A tryptophan, set in a loop alongside a phenylalanine and a valine, offers a broad aromatic surface on this acyltransferase from Neorhizobium galegae. The site also takes in nearby strands and the tail of the sequence shown, which may be a single domain of the protein. The binder is a nanobody.

Target: MVLQDGVVLGPAVKLFAASHDYSHLDLPDTSAPITIERFVWVGGGAIILPGVTIGEGAIIGAGSVVSRDIEPYTVNAGNPARFLNRRDIRHL

Starting nanobody: QVQLAESGGGLVQAGGSLRLSCAASGRTDSINDMGWFRQAPGKERDFVAGIMVFEGEIYYADSVKGRFTITRDNYKNTLYLQMDSLKPEDTAVYYCKGDIIDLLDLKYFRVWGQGTLVTVSS

Predicted complex (target, then binder):
């Protein structure tokens, strides 16, 4: 798990950096690190699934389930988390 | 509800200075990003300067770097734009923008002030 500078995690955020390969009977662990880039804000109660990269400056709404990479400077929410709008202070 | 009110515009000679203010009122703890834009006659509204309120990251348009300074007073909920070494090309209506991102209600919207006119004479 990698947390860069200026990351804010709300209360009860859950980060799941491990999973299993269900194609084998012994269910071996797989490592799928989570990367949260600088200035990301993750709302309280959000769940971040294995292998996800949350791009710089992105915002994750409270209670969201993040199952795919999140593009930088975007606002995302829901289960699964979906793009809502761009966080672009330079445009209308 | 968030309201923005700009002030500080006026007439100034080239090379002069002005300081714009943008007073925010209402539910101001919801404002995540703030910025200044300007619109010259016959042109589209262009970015001037912005600040990510909680992160503290500041951005400037290339045309104003080194001449304009954006600051924010958290206690007064007021955004400032110090404009130095003004040029006739800086003549425009200056607008304050606030981006409201509510993580609990999952809402994102923008609020604009009414604008303040800056005229820079040769």
């Amino acid at each position: 798990m990698v947390l860069q500078d200026g990351v804010v995690l709300g209360p009860a955020v859950k980060l799941f950096a491990a999973s299993h390969d269900y194609s084998h009977l012994d269910l071996p662990d797989t490592s799928a690190p989570i990367t949260i880039e600088r200035f990301v804000w993750v709302g309280g109660g959000a769940i971040i699934l294995p292998g996800v990269t949350i791009g710089e400056g992105a915002i994750i709404g409270a209670g969201s389930v993040v199952s795919r990479d999140i593009e930088p400077y975007t606002v995302n929410a829901g289960n699964p988390a979906r793009f809502l709008n761009r966080r672009d202070i330079r445009h209308l | 509800q968030v309201q923005l009110a700009e002030s500080g515009g006026g007439l100034v000679q080239a090379g002069g200075s002005l300081r714009l203010s943008c007073a925010a009122s209402g539910r101001t703890d919801s404002i995540n990003d703030m910025g200044w834009f300007r619109q010259a006659p016959g042109k589209e509204r262009d970015f001037v300067a912005g600040i990510m309120v909680f992160e503290g990251e500041i951005y400037y348009a290339d045309s104003v770097k080194g001449r304009f300074t954006i600051t924010r007073d958290n206690y007064k909920n007021t955004l400032y734009l110090q404009m130095d070494s003004l040029k006739p090309e800086d003549t425009a209506v200056y607008y304050c923008k606030g981006d409201i991102i509510d993580l609990l209600d999952l809402k994102y919207f923008r609020v604009w002030g009414q604008g303040t006119l800056v005229t820079v004479s040769s």

All structures and outcomes here are computer predictions of binding, not measurements. Numbering runs sequentially along each chain, without an antibody scheme. Each round mutates the template, the best design so far. Mutated positions belong to the nanobody, and the residues they contact belong to the target.

Problem 1. In CDR3, I101 packs against the target's I59, V75 and R87. What comes of I to V at position 101?

Solution. Predicted affinity is about the same, and the template stays. Valine keeps only I59, and some contacts elsewhere lapse, so the longer side chain appears dispensable here.

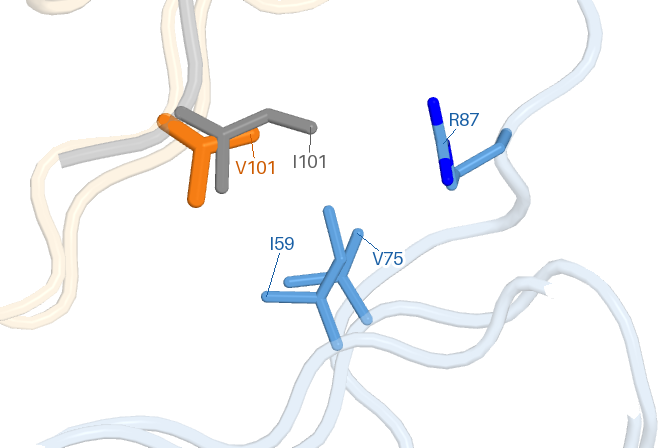
I to V at position 101 near target I59, V75 and R87, with the old side chain gray, the new one orange and the target's residues blue. The close-ups each come from a single predicted structure, whose polar contacts are dashed; the text goes by what most predictions agree on, which may be fewer bonds.

Problem 2. The nanobody's Y59 rests on I89, and its K97 hydrogen-bonds to the backbone of H91. How do Y to I at position 59 and K to Q at position 97 fare together?

Solution. The pair is a predicted loss and is dropped. No reliable pose emerges. Either mutation may weaken the hold on the target's tail, but their effects cannot be separated.

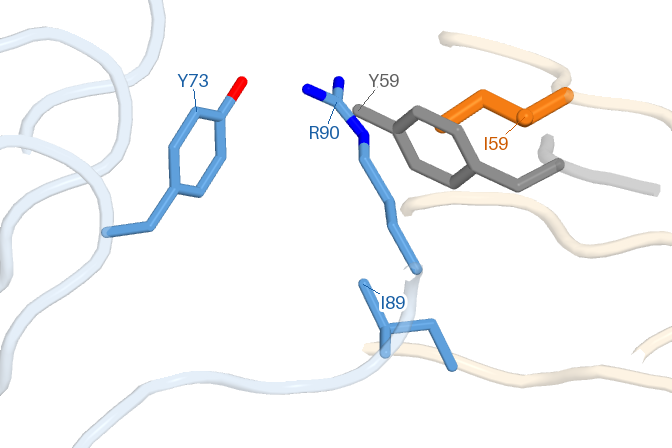
Y to I at position 59, with target Y73, I89 and R90.

Problem 3. L103 in CDR3 lies against the target's W41 and I59, with a backbone-to-backbone hydrogen bond to A62. What does L to V at position 103 do?

Solution. Predicted binding holds level, leaving the template as it is. Valine trades those contacts for packing on G61, which suggests that leucine's reach adds little.

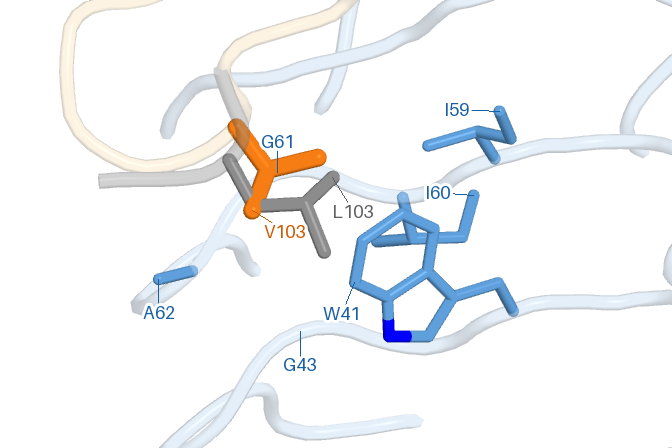
L to V at position 103, with target W41, I59, G61 and A62.

Problem 4. Beside L103 and its contacts with W41, I59 and A62, L104 only grazes A62. What if L to V at position 103 comes with L to K at position 104?

Solution. There is no appreciable predicted change, and neither is kept. V103 retains the backbone bond to A62. K104 finds no lasting partner, so its charge probably sits in solvent.

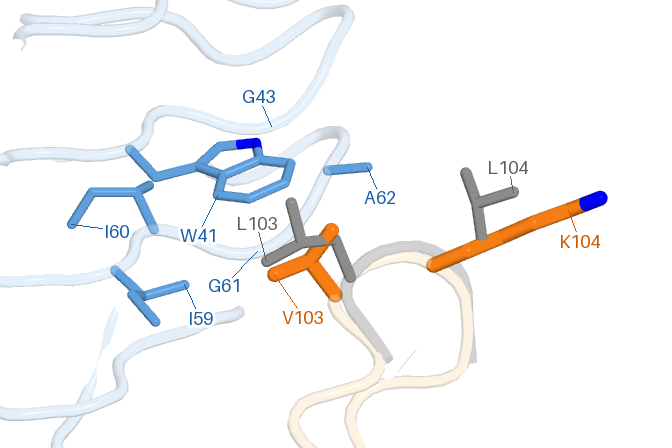
L to V at position 103 and L to K at position 104, near target W41, I59 and A62.

Problem 5. R110 in CDR3 leans on L92, the target's last residue. What follows from R to K at position 110?

Solution. The prediction hardly moves, so arginine stays. Lysine also packs on L92, and one long, positive side chain seems able to replace the other.

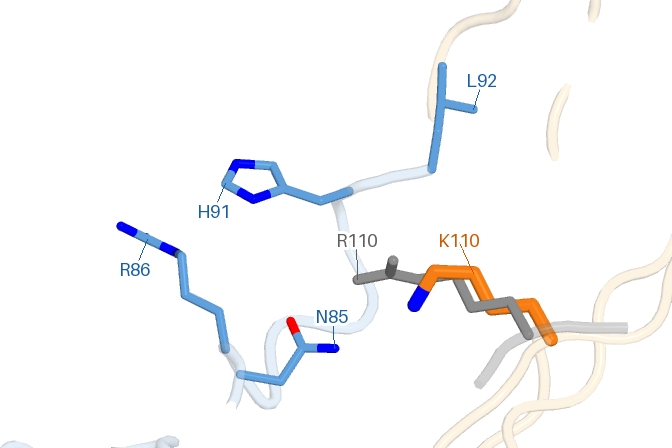
R to K at position 110, with target N85, R86, H91 and L92.

Problem 6. In CDR1, N32 brushes W41 and R87, while D33 forms a salt bridge with R87 and packs on I89. What is the effect of N to H at position 32 with D to R at position 33?

Solution. Predicted affinity is lower, and both are discarded. The variant has no dependable pose. An arginine facing the target's R87 could cause repulsion, though the histidine may share the blame.

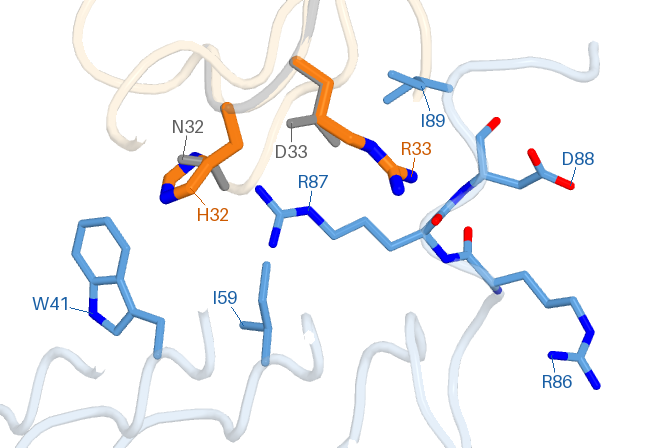
D to R at position 33 and N to H at position 32, laid onto the template's pose near target W41, R87 and I89.

Problem 7. N32 makes only glancing contact with W41 and R87. How does N to F at position 32 fare?

Solution. It brings a large predicted gain and becomes the template. F32 packs on the target's W41 and I59, while the nanobody's L103 leaves W41 and its E57 leaves F39. The ring likely covers a hydrophobic patch that the small, polar asparagine left open.

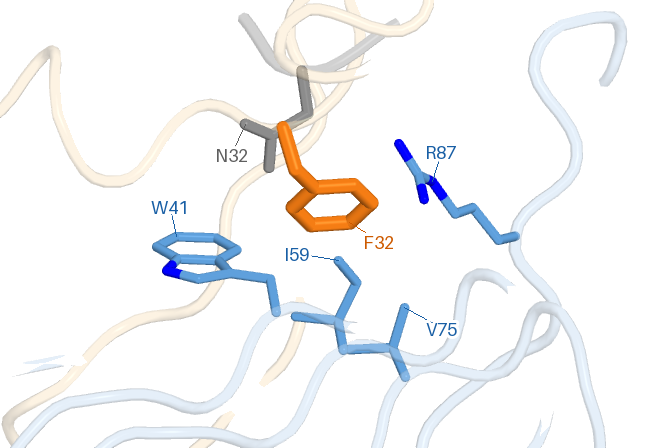
N to F at position 32, with target W41, I59, V75 and R87.

Problem 8. M52 in CDR2 packs on Y73, and R110 on L92. What happens with M to D at position 52 and R to E at position 110?

Solution. Predicted affinity is far lower, and the template is unchanged. No credible pose is found. Both mutations put acids where long side chains packed, a plausible cost that this round cannot apportion.

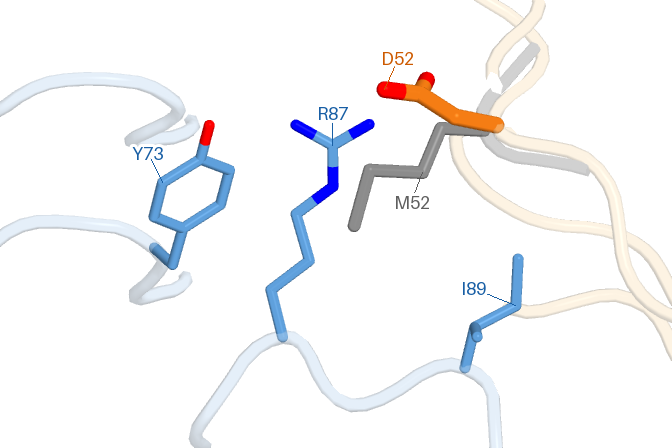
M to D at position 52, laid onto the template's pose near target Y73, R87 and I89.

Problem 9. F54 in CDR2 rests on W41, and L103 now scarcely reaches A62. What results from F to P at position 54 with L to S at position 103?

Solution. This is a predicted gain, and both enter the template. P54 nestles against V8, F39, V40 and W41. S103 packs on G61 and A62 and hydrogen-bonds to the A62 backbone. The nanobody's V53 gains a backbone hydrogen bond to R87, as its E55 loses a salt bridge there. Compact residues may seat both loops more closely, but neither can be credited alone.

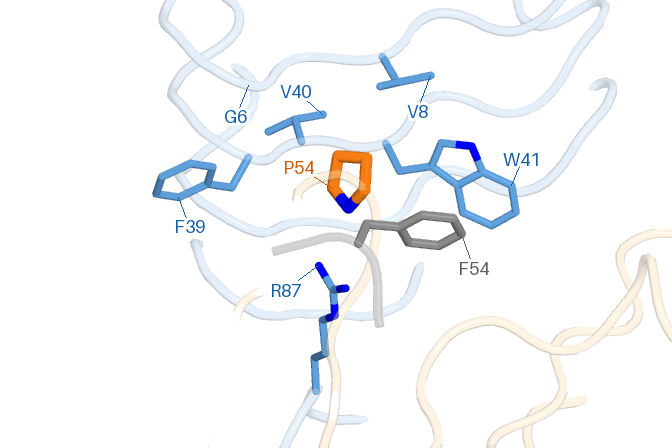
F to P at position 54, with target V8, F39, V40 and W41.

Problem 10. M52 now packs against Y73, R87 and I89. What does M to D at position 52 do by itself?

Solution. The result is a predicted loss, so methionine remains. D52 makes a salt bridge with R87, but the packing disappears, along with the nanobody's V53 bond to R87 and its P54 contacts with F39 and V40. The ion pair apparently cannot repay the lost fit.

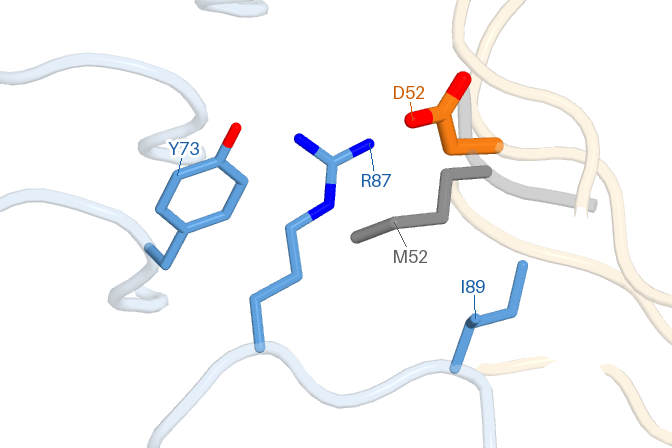
M to D at position 52, with target Y73, R87 and I89.

Problem 11. D33 pairs its charge with R87 and lies against I89. What comes of D to N at position 33?

Solution. Predicted affinity is essentially unchanged, and aspartate is retained. N33 hydrogen-bonds to R87 and still touches I89, while surrounding contacts reshuffle. A neutral polar partner for R87 seems sufficient.

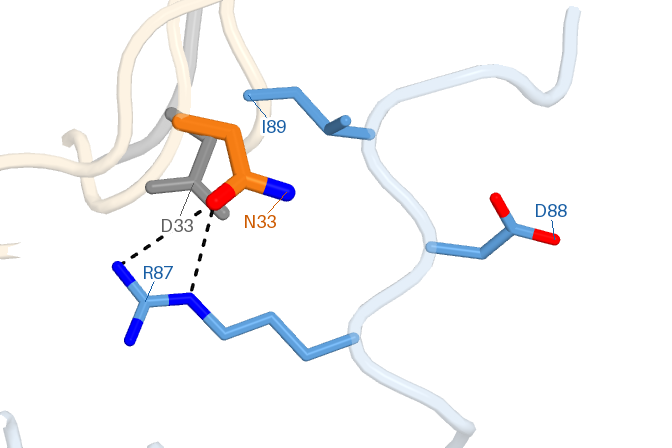
D to N at position 33, with target R87, D88 and I89.

Problem 12. In this template, R110 packs on L92 and hydrogen-bonds to its backbone. How does R to D at position 110 fare?

Solution. Predicted affinity falls, and the mutation is dropped. D110 hardly reaches L92, and the nanobody's K97 loses a bond to the I89 backbone. A short acid probably lacks the length and hydrogen-bond donors that arginine and lysine offer the tail.

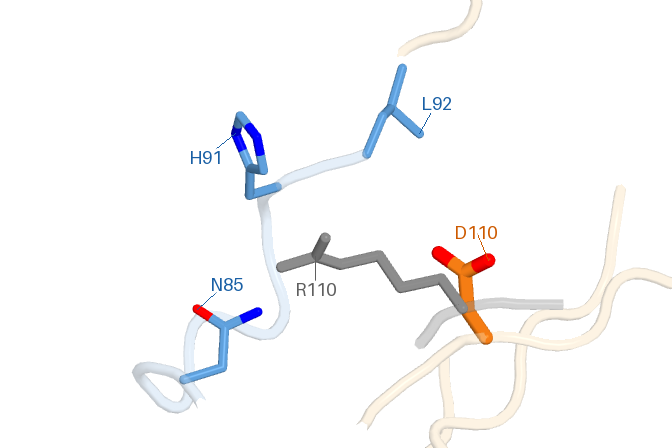
R to D at position 110, with target N85, H91 and L92.

Problem 13. I51 in CDR2 only skims I89. What follows from I to V at position 51?

Solution. The two are about even in predicted binding, so the template stands. Valine's contact is equally faint, consistent with a peripheral position.

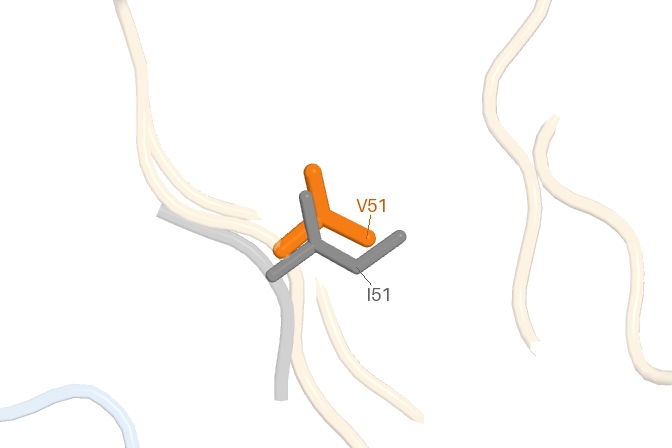
I to V at position 51, with no target residue close enough to draw.

Problem 14. L106 in CDR3 rests on A77. What is the effect of L to P at position 106?

Solution. Predicted affinity is higher, making this the template. P106 packs on both A77 and G78, and the nanobody's R110 gains contact with H91. Proline may fit snugly against these small residues while stiffening the loop.

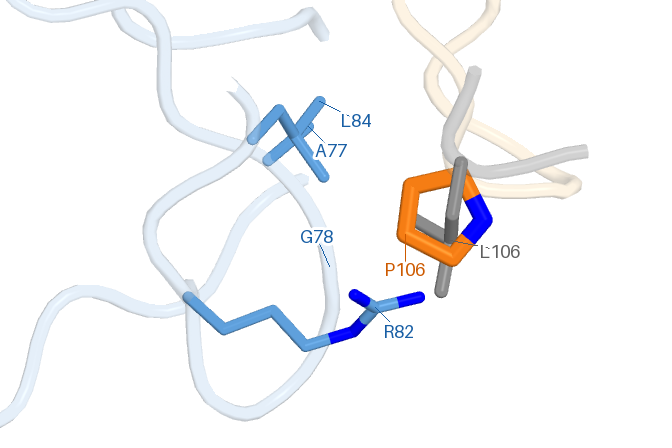
L to P at position 106, with target A77, G78, R82 and L84.

Problem 15. S30 in CDR1 has no persistent contact with the target. What does S to G at position 30 do?

Solution. A predicted loss results, and serine stays. Glycine makes no steady contact either, so contacts do not explain it. Added flexibility in CDR1 is one possibility.

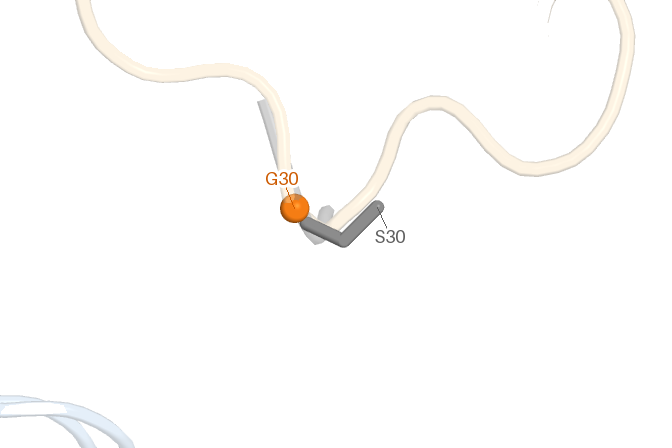
S to G at position 30, with no target residue close enough to draw.

Problem 16. K97 hydrogen-bonds to the backbones of I89 and H91, and R110 packs on H91. What happens with K to Y at position 97 and R to K at position 110?

Solution. Predicted affinity is lower, and neither is adopted. Y97 keeps only the I89 bond, and K110 just grazes D88 and H91. The nanobody's D33, F37 and R45 also lose tail contacts. Lysine at 110 was tolerated alone, which points toward the tyrosine, although that was on an earlier template.

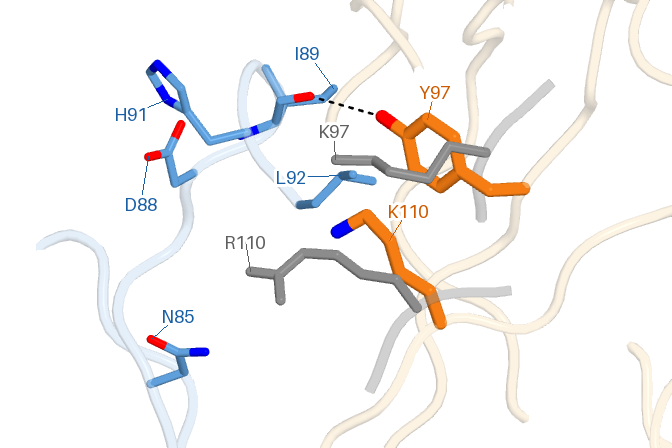
R to K at position 110 and K to Y at position 97, near target D88, I89, H91 and L92.

The best design is the template from round 14, carrying F32, P54, S103 and P106. It shows a large predicted gain over the start, with moderate confidence in its modelled interface.

Final nanobody: QVQLAESGGGLVQAGGSLRLSCAASGRTDSIFDMGWFRQAPGKERDFVAGIMVPEGEIYYADSVKGRFTITRDNYKNTLYLQMDSLKPEDTAVYYCKGDIIDSLDPKYFRVWGQGTLVTVSS

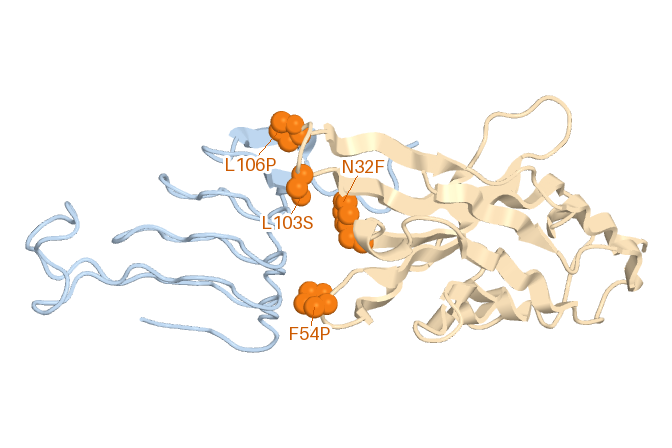
The final complex, with the target pale blue, the nanobody pale orange and side chains that differ from the start as orange spheres.

The predictions favor covering the target's hydrophobic surface around W41, I59 and V75, above all with an aromatic ring at nanobody position 32. They also favor compact residues: proline at 106 against A77 and G78 and, tested only as a pair, proline at 54 by W41 with serine at 103 by A62. The nanobody's I101 and Y108 cover V75 and L84, though valine at 101 was tolerated early on.

Around the target's R87 and I89, the predictions favor methionine's packing at 52 and aspartate or asparagine at 33. The rest of the tail lies against the nanobody's framework residues F37, R45, F47 and W112, and appears to suit lysine at 97 and a long, positive side chain at 110. They disfavor acids at 52 and 110 and glycine at 30. Arginine at 33 and replacements at 59 or 97 are also suspect, though seen only in paired mutations.